Editing a minibinder against a DUF2283 domain-containing protein

The target is a DUF2283 domain-containing protein from Bacteroidota.

Target sequence: MQKQEFYIEQIIALVREQEPERLDVIEKLEKSEKKKWIRQPYIYFVEAENPNQEDSEWQFDENIVLECETEGTIVLDILKDGRIGGIEFVSLL

Starting binder: NLEAIIREMAQSPSWYARRHGPLIETLLEKRSRTSSPARRARIDALIQKLVDIFRRAEAQAQQ

No experiment stands behind the structures or binding outcomes here; all are computed predictions.

Can you make the binder edit R19K without losing binding?

Prediction: Yes, binding should improve. On the binder's second helix, arginine forms salt bridges with the target's D77 and E88 and packs against both, as well as Y42. Lysine keeps the bridges and the Y42 contact, so its slimmer tip may suit this acidic patch better. This variant becomes the reference, the best design so far, on which new edits are made.

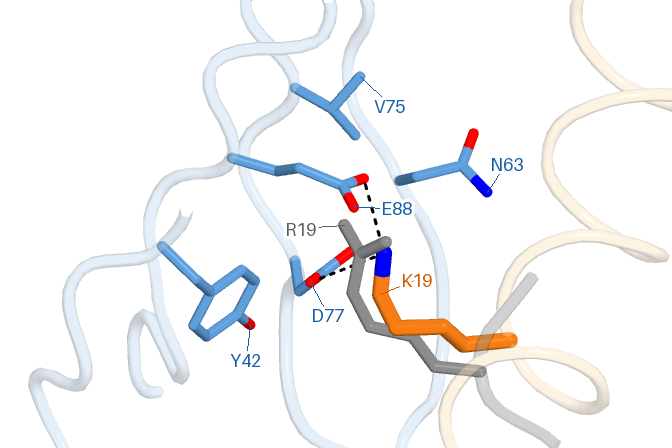
R19K near target Y42, D77 and E88, with the old side chain gray, the new one orange and target residues blue. Each close-up shows one of several predicted models, with close polar atoms joined by dashes; only those that persist from model to model count as bonds in the text.

Is K30E/I53L favourable or unfavourable for binding?

Prediction: Unfavourable. Binder position 30 still rests against target V65, and position 53, on the third helix, against target L93. Packing explains little, though the new glutamate may be repelled by the target's nearby E19. Neither edit is kept.

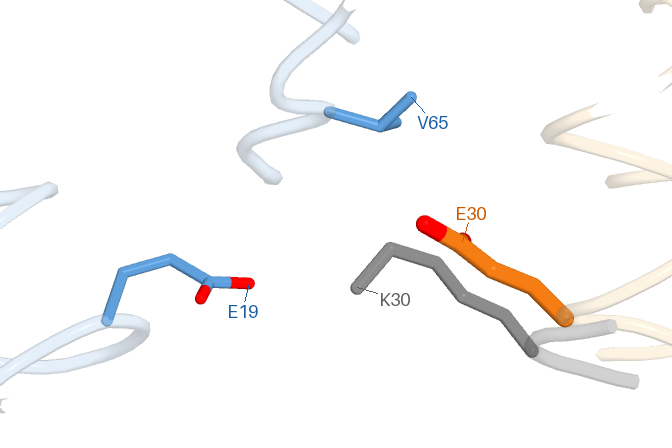
K30E beside target E19 and V65.

Does R39L/L46F improve binding to the target?

Prediction: No, it is a large regression. In the reference's third helix, R39 has no stable target partner, while L46 lies against target T73. The variant cannot be placed reliably on the target. Phenylalanine may be too bulky here, but the two edits cannot be judged separately.

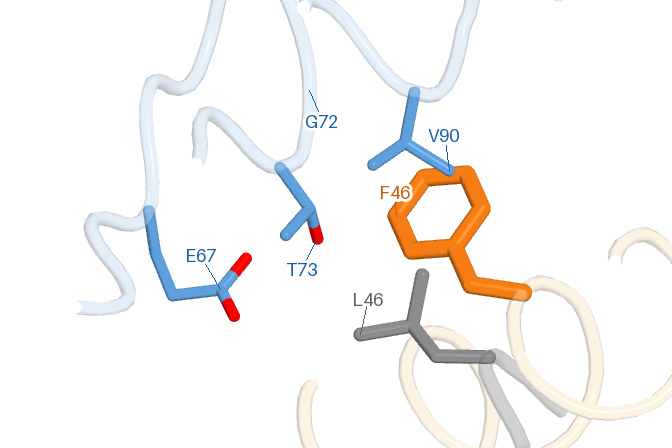
L46F near target E67, T73 and V90.

Can you introduce L23D/K30S/I53E without weakening binding?

Prediction: No, binding likely drops sharply. The original side chains pack against target V75, V65 and L93, respectively, and the variant has no dependable docked structure. Putting carboxylates against two nonpolar residues is a plausible cause, since charged groups are costly to pull out of water.

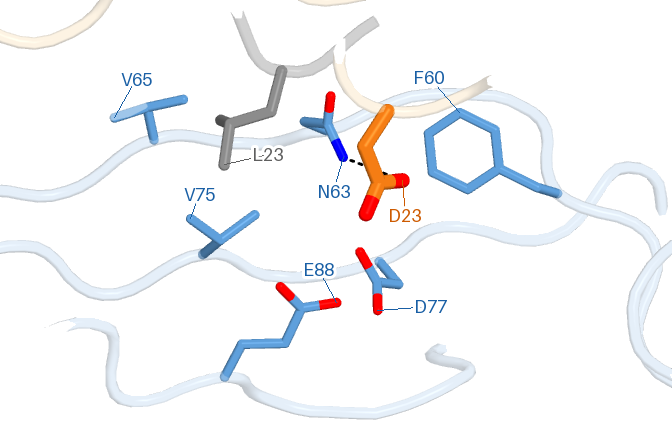
L23D among target N63, V65, V75 and D77.

Would Y16L/H20M/R42H help or hurt binding?

Prediction: It should hurt badly. Binder Y16 and H20, on the second helix, hydrogen-bond to target E88, and R42, on the third, forms a salt bridge with target E67. Leucine and methionine cannot replace those hydrogen bonds, which may matter, but the variant's placement is too uncertain to reveal its contacts.

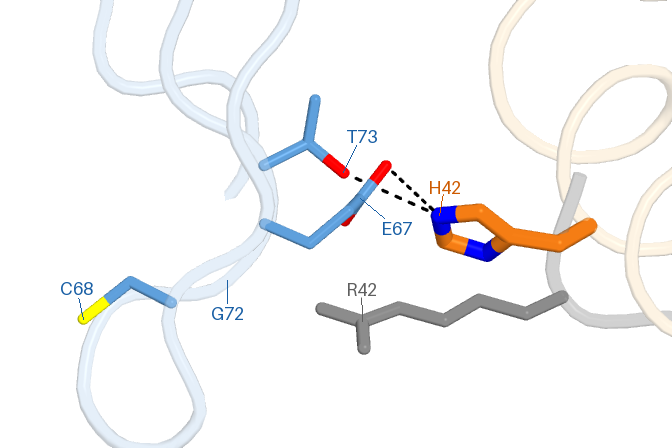
R42H near target E67, C68, G72 and T73.

Is S12H/P22K/R56A an improvement on the reference?

Prediction: Yes, a large one. Binder positions 12, in a loop, and 56, in the third helix, make no lasting target contact before or after. Lysine at 22 leans on target F60 as proline did, and the backbone of binder W15 gains a hydrogen bond to target N52. Removing a proline may relax the second helix, though no single edit can take the credit. All three join R19K in the reference.

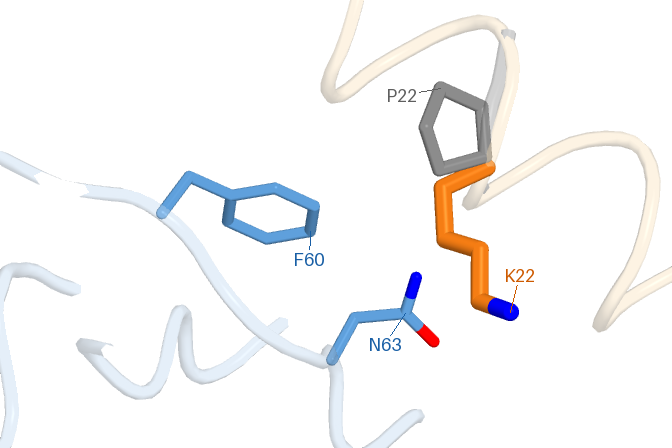
P22K beside target F60 and N63.

Can you add P13N/S14H and still preserve binding?

Prediction: No, expect a steep drop. Both original loop residues brush target N52, whereas neither replacement holds a target contact. The bond from binder W15's backbone to N52 also disappears, suggesting that the loop helps position the start of the second helix.

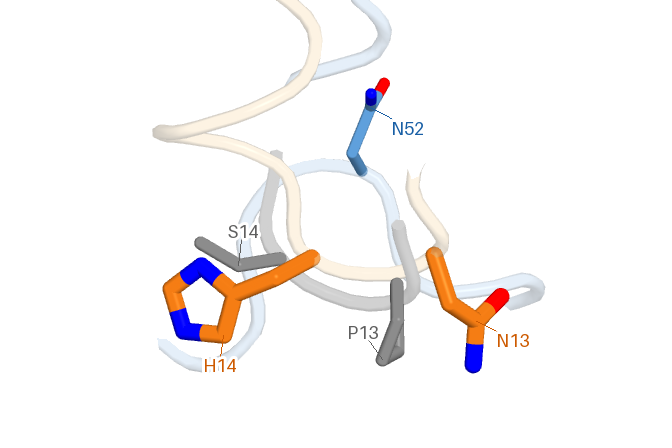
P13N and S14H with target N52.

Is Y16H/K22Q/K49I favourable or unfavourable?

Prediction: Strongly unfavourable. Binder Q22 keeps the contact with target F60 and adds a hydrogen bond to the backbone of target D61. However, histidine at 16 only grazes target E88, where tyrosine made a hydrogen bond. On the third helix, isoleucine gives up K49's packing on target L93 and its bonds to the backbone of V90 and L93. These losses seem to outweigh the gain.

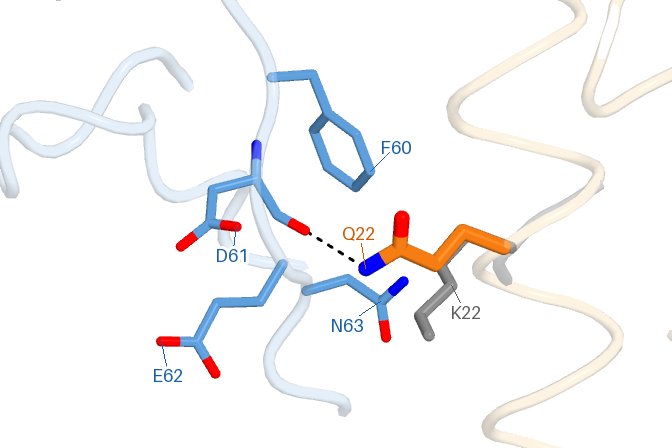
K22Q near target F60, D61, E62 and N63.

Does P13H alone improve binding?

Prediction: No, it is a major regression. The light touch on target N52 is gone. Binder W15 now packs against N52, but loses its backbone bond to that residue and its contact with target Y42. Both replacements of P13 accompany loss of this bond, so proline's rigidity may hold the loop in a useful shape.

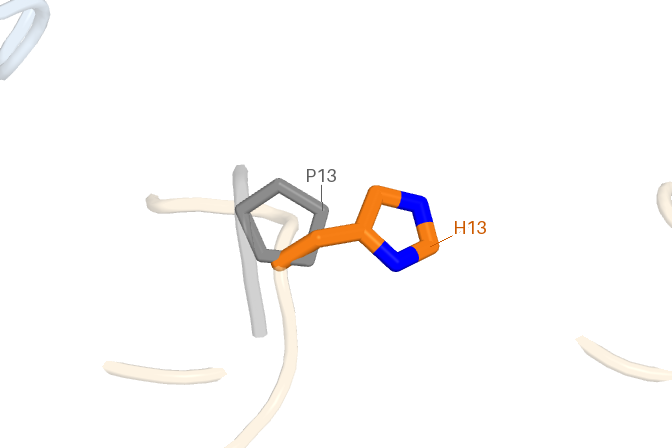
P13H, with no target residue close enough to be drawn.

Can you make K30I at no cost to binding?

Prediction: No, binding likely falls a long way. Isoleucine touches target V65 as lysine did, and the changes appear elsewhere. Binder I5 and L46 gain packing on target L93 and V90, but binder W15 and Y16 lose their hydrogen bonds, and K19 its packing on target D77. Perhaps the branched, uncharged residue shifts how the whole helix sits.

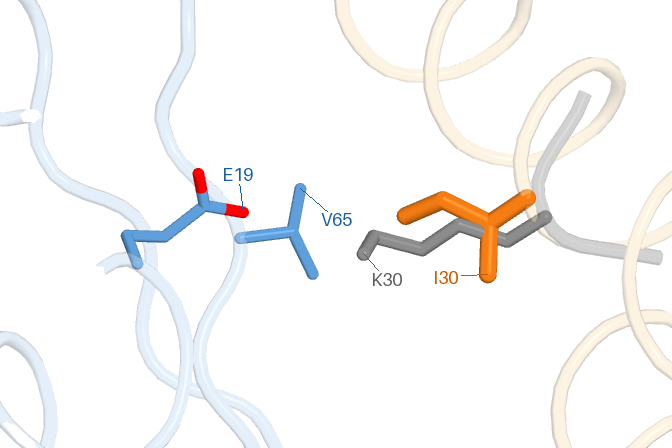
K30I beside target E19 and V65.

Does S14E/W15L/K49H work for or against binding?

Prediction: Heavily against it. In the reference, S14 skims target N52, W15 spreads across target Y42, Y44, P51 and W58, and K49 bonds to the target's backbone. No trustworthy arrangement emerges for the variant. Leucine probably cannot cover that largely aromatic patch as tryptophan does, although the other edits may contribute.

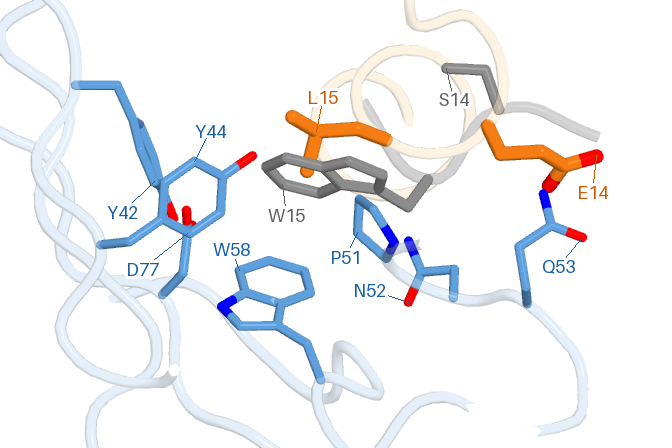
W15L and S14E near target Y42, Y44, P51, N52 and W58.

Does Y16I/T26L bind better than the reference?

Prediction: No, far worse. Isoleucine loses tyrosine's hydrogen bond to target E88. Further along the second helix, leucine packs on target E62, abandoning threonine's bond to target N63 and contact with V65. Binder W15 and K49 also lose bonds to target N52 and L93. New packing elsewhere apparently fails to replace these polar links.

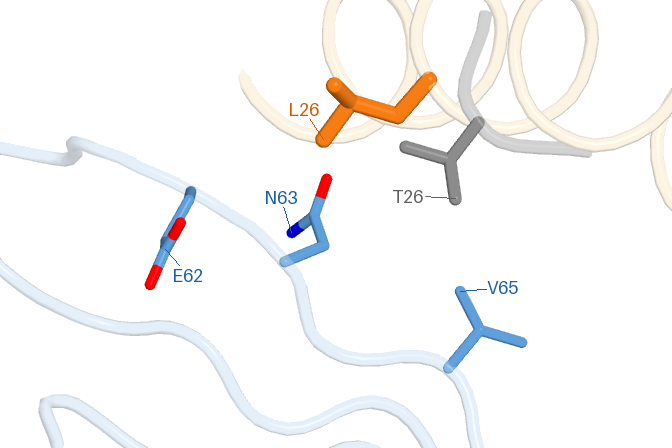
T26L beside target E62, N63 and V65.

Can you use L23F without sacrificing binding?

Prediction: No, binding should weaken greatly. Leucine, in the second helix, sits on target V75, while phenylalanine reaches target V65 and V90 as well. The contacts do not explain the decline, and they show that wider contact need not mean a better prediction.

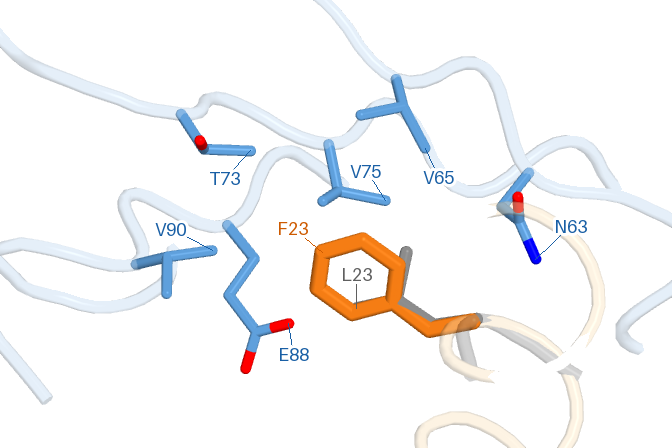
L23F among target V65, V75 and V90.

Is the pair L23F/R42E favourable or unfavourable?

Prediction: Neither; it looks neutral. Binder F23 now touches target T73 along with V65, V75 and V90. Position 42 loses its salt bridge to target E67, and binder R39 takes over that partner. Compared with the previous trial, R42E offsets the cost of phenylalanine, possibly by letting the third helix settle differently. The reference stays unchanged.

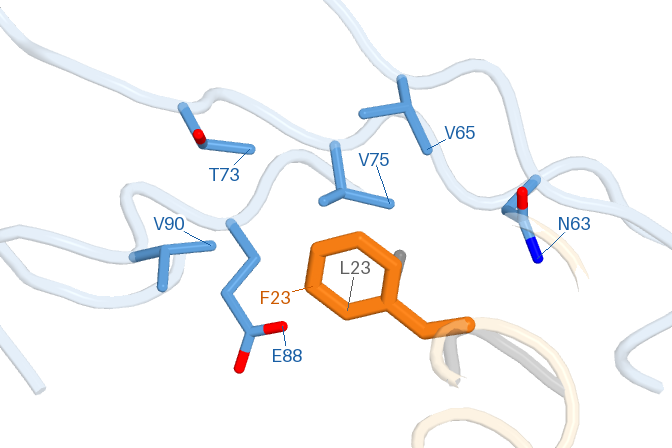
L23F among target V65, T73, V75 and V90.

Does Y16V/H20K/K49Y represent an improvement in binding?

Prediction: No, a severe regression. The edits replace binder Y16 and H20, which hydrogen-bond to target E88, and K49, which grips the backbone of target V90 and L93. The variant's position is unresolved, but disturbing both polar anchors together is a reasonable explanation.

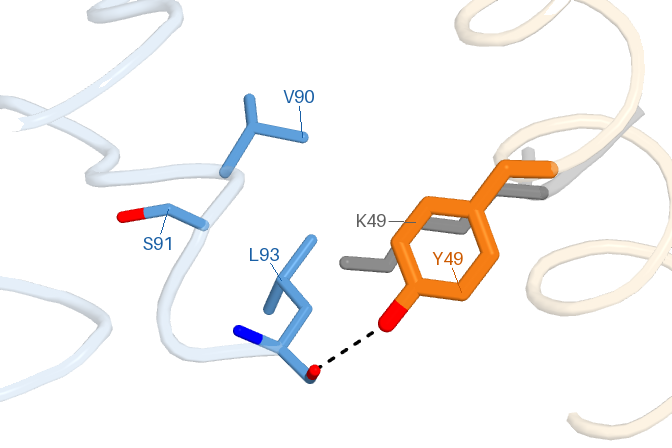
K49Y near target V90, S91 and L93.

Can you swap in W15Y/L23T and keep binding intact?

Prediction: No, a large loss is likely. Tyrosine stays on target P51 and W58, hydrogen-bonds to the latter and packs on N52 and F60, but leaves Y42 and Y44. Threonine trades packing on target V75 for a bond to target N63, while binder Y16 loses its bond to target E88. The new hydrogen bonds seem a poor exchange for the original fit.

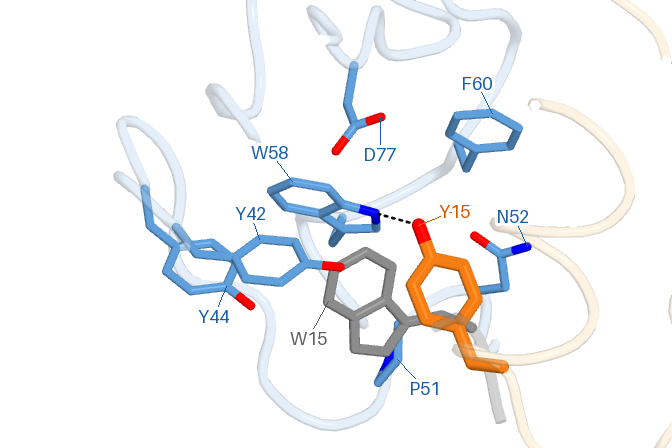
W15Y among target Y42, Y44, P51, W58 and F60.

Would K19R/L23E/K49I be good or bad for binding?

Prediction: Very bad. In the reference, K19 pairs with target D77 and E88, L23 covers target V75, and K49 holds the target's backbone. The new complex is too uncertain to read. Undoing the earlier lysine gain, placing an acid at a nonpolar contact and removing a hydrogen-bond donor could each contribute.

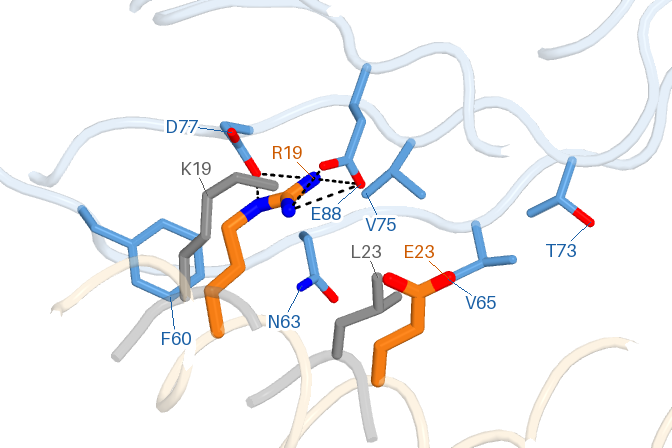
K19R and L23E near target F60, V75, D77 and E88.

Does H20Q/R42H improve binding to the target?

Prediction: Yes, it is an improvement. Glutamine preserves the hydrogen bond to target E88, though not histidine's packing there. Binder H42 exchanges the salt bridge with target E67 for packing on it and hydrogen bonds to both E67 and T73. Binder T26 also shifts its packing from target V65 to N63. The fit of H42 may help, but it is never tested alone; its earlier poor showing may reflect the accompanying Y16L/H20M. Both edits are kept.

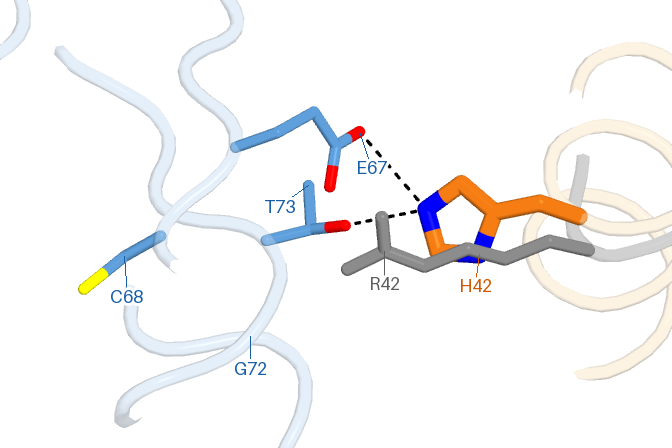
R42H beside target E67, G72 and T73.

The best design overall carries S12H/R19K/H20Q/P22K/R42H/R56A. It is predicted to bind far better than the starting binder, with a confidently modelled interface.

Final binder: NLEAIIREMAQHPSWYARKQGKLIETLLEKRSRTSSPARRAHIDALIQKLVDIFRAAEAQAQQ

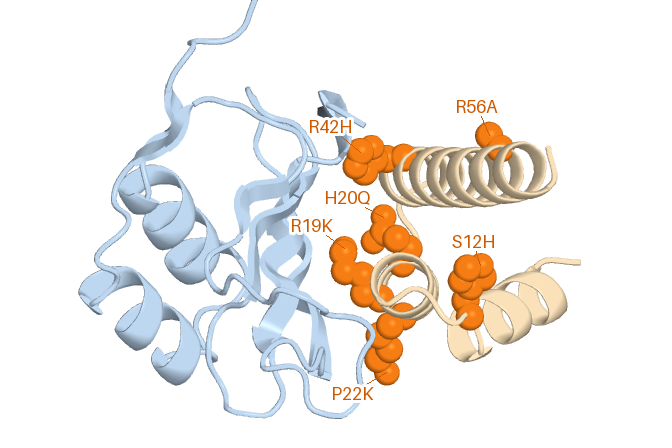
The final complex, with the target pale blue, the binder pale orange and side chains that differ from the start as orange spheres.

The predictions favour a binder whose second helix carries most of the interface. It offers tryptophan at 15 to the target's aromatic patch, lysine at 19 to target D77 and E88, and hydrogen-bond donors, tyrosine at 16 and glutamine or histidine at 20, to E88. Further along, binder K22 meets target F60, L23 and L27 cover target V75 and V65, T26 bonds to target N63, and K30 pairs with target E19. The third helix adds a polar H42 for target E67 and T73, K49 for the backbone of target V90, and nonpolar L46 and I53 for target T73 and L93.

The predictions disfavour replacing binder P13, or making K30I or L23F alone. Combined edits also caution, less directly, against shrinking W15, putting acidic or polar residues at 23, and removing the hydrogen bonds of Y16 or K49. Extra packing appears to be a poor bargain when it costs these polar anchors.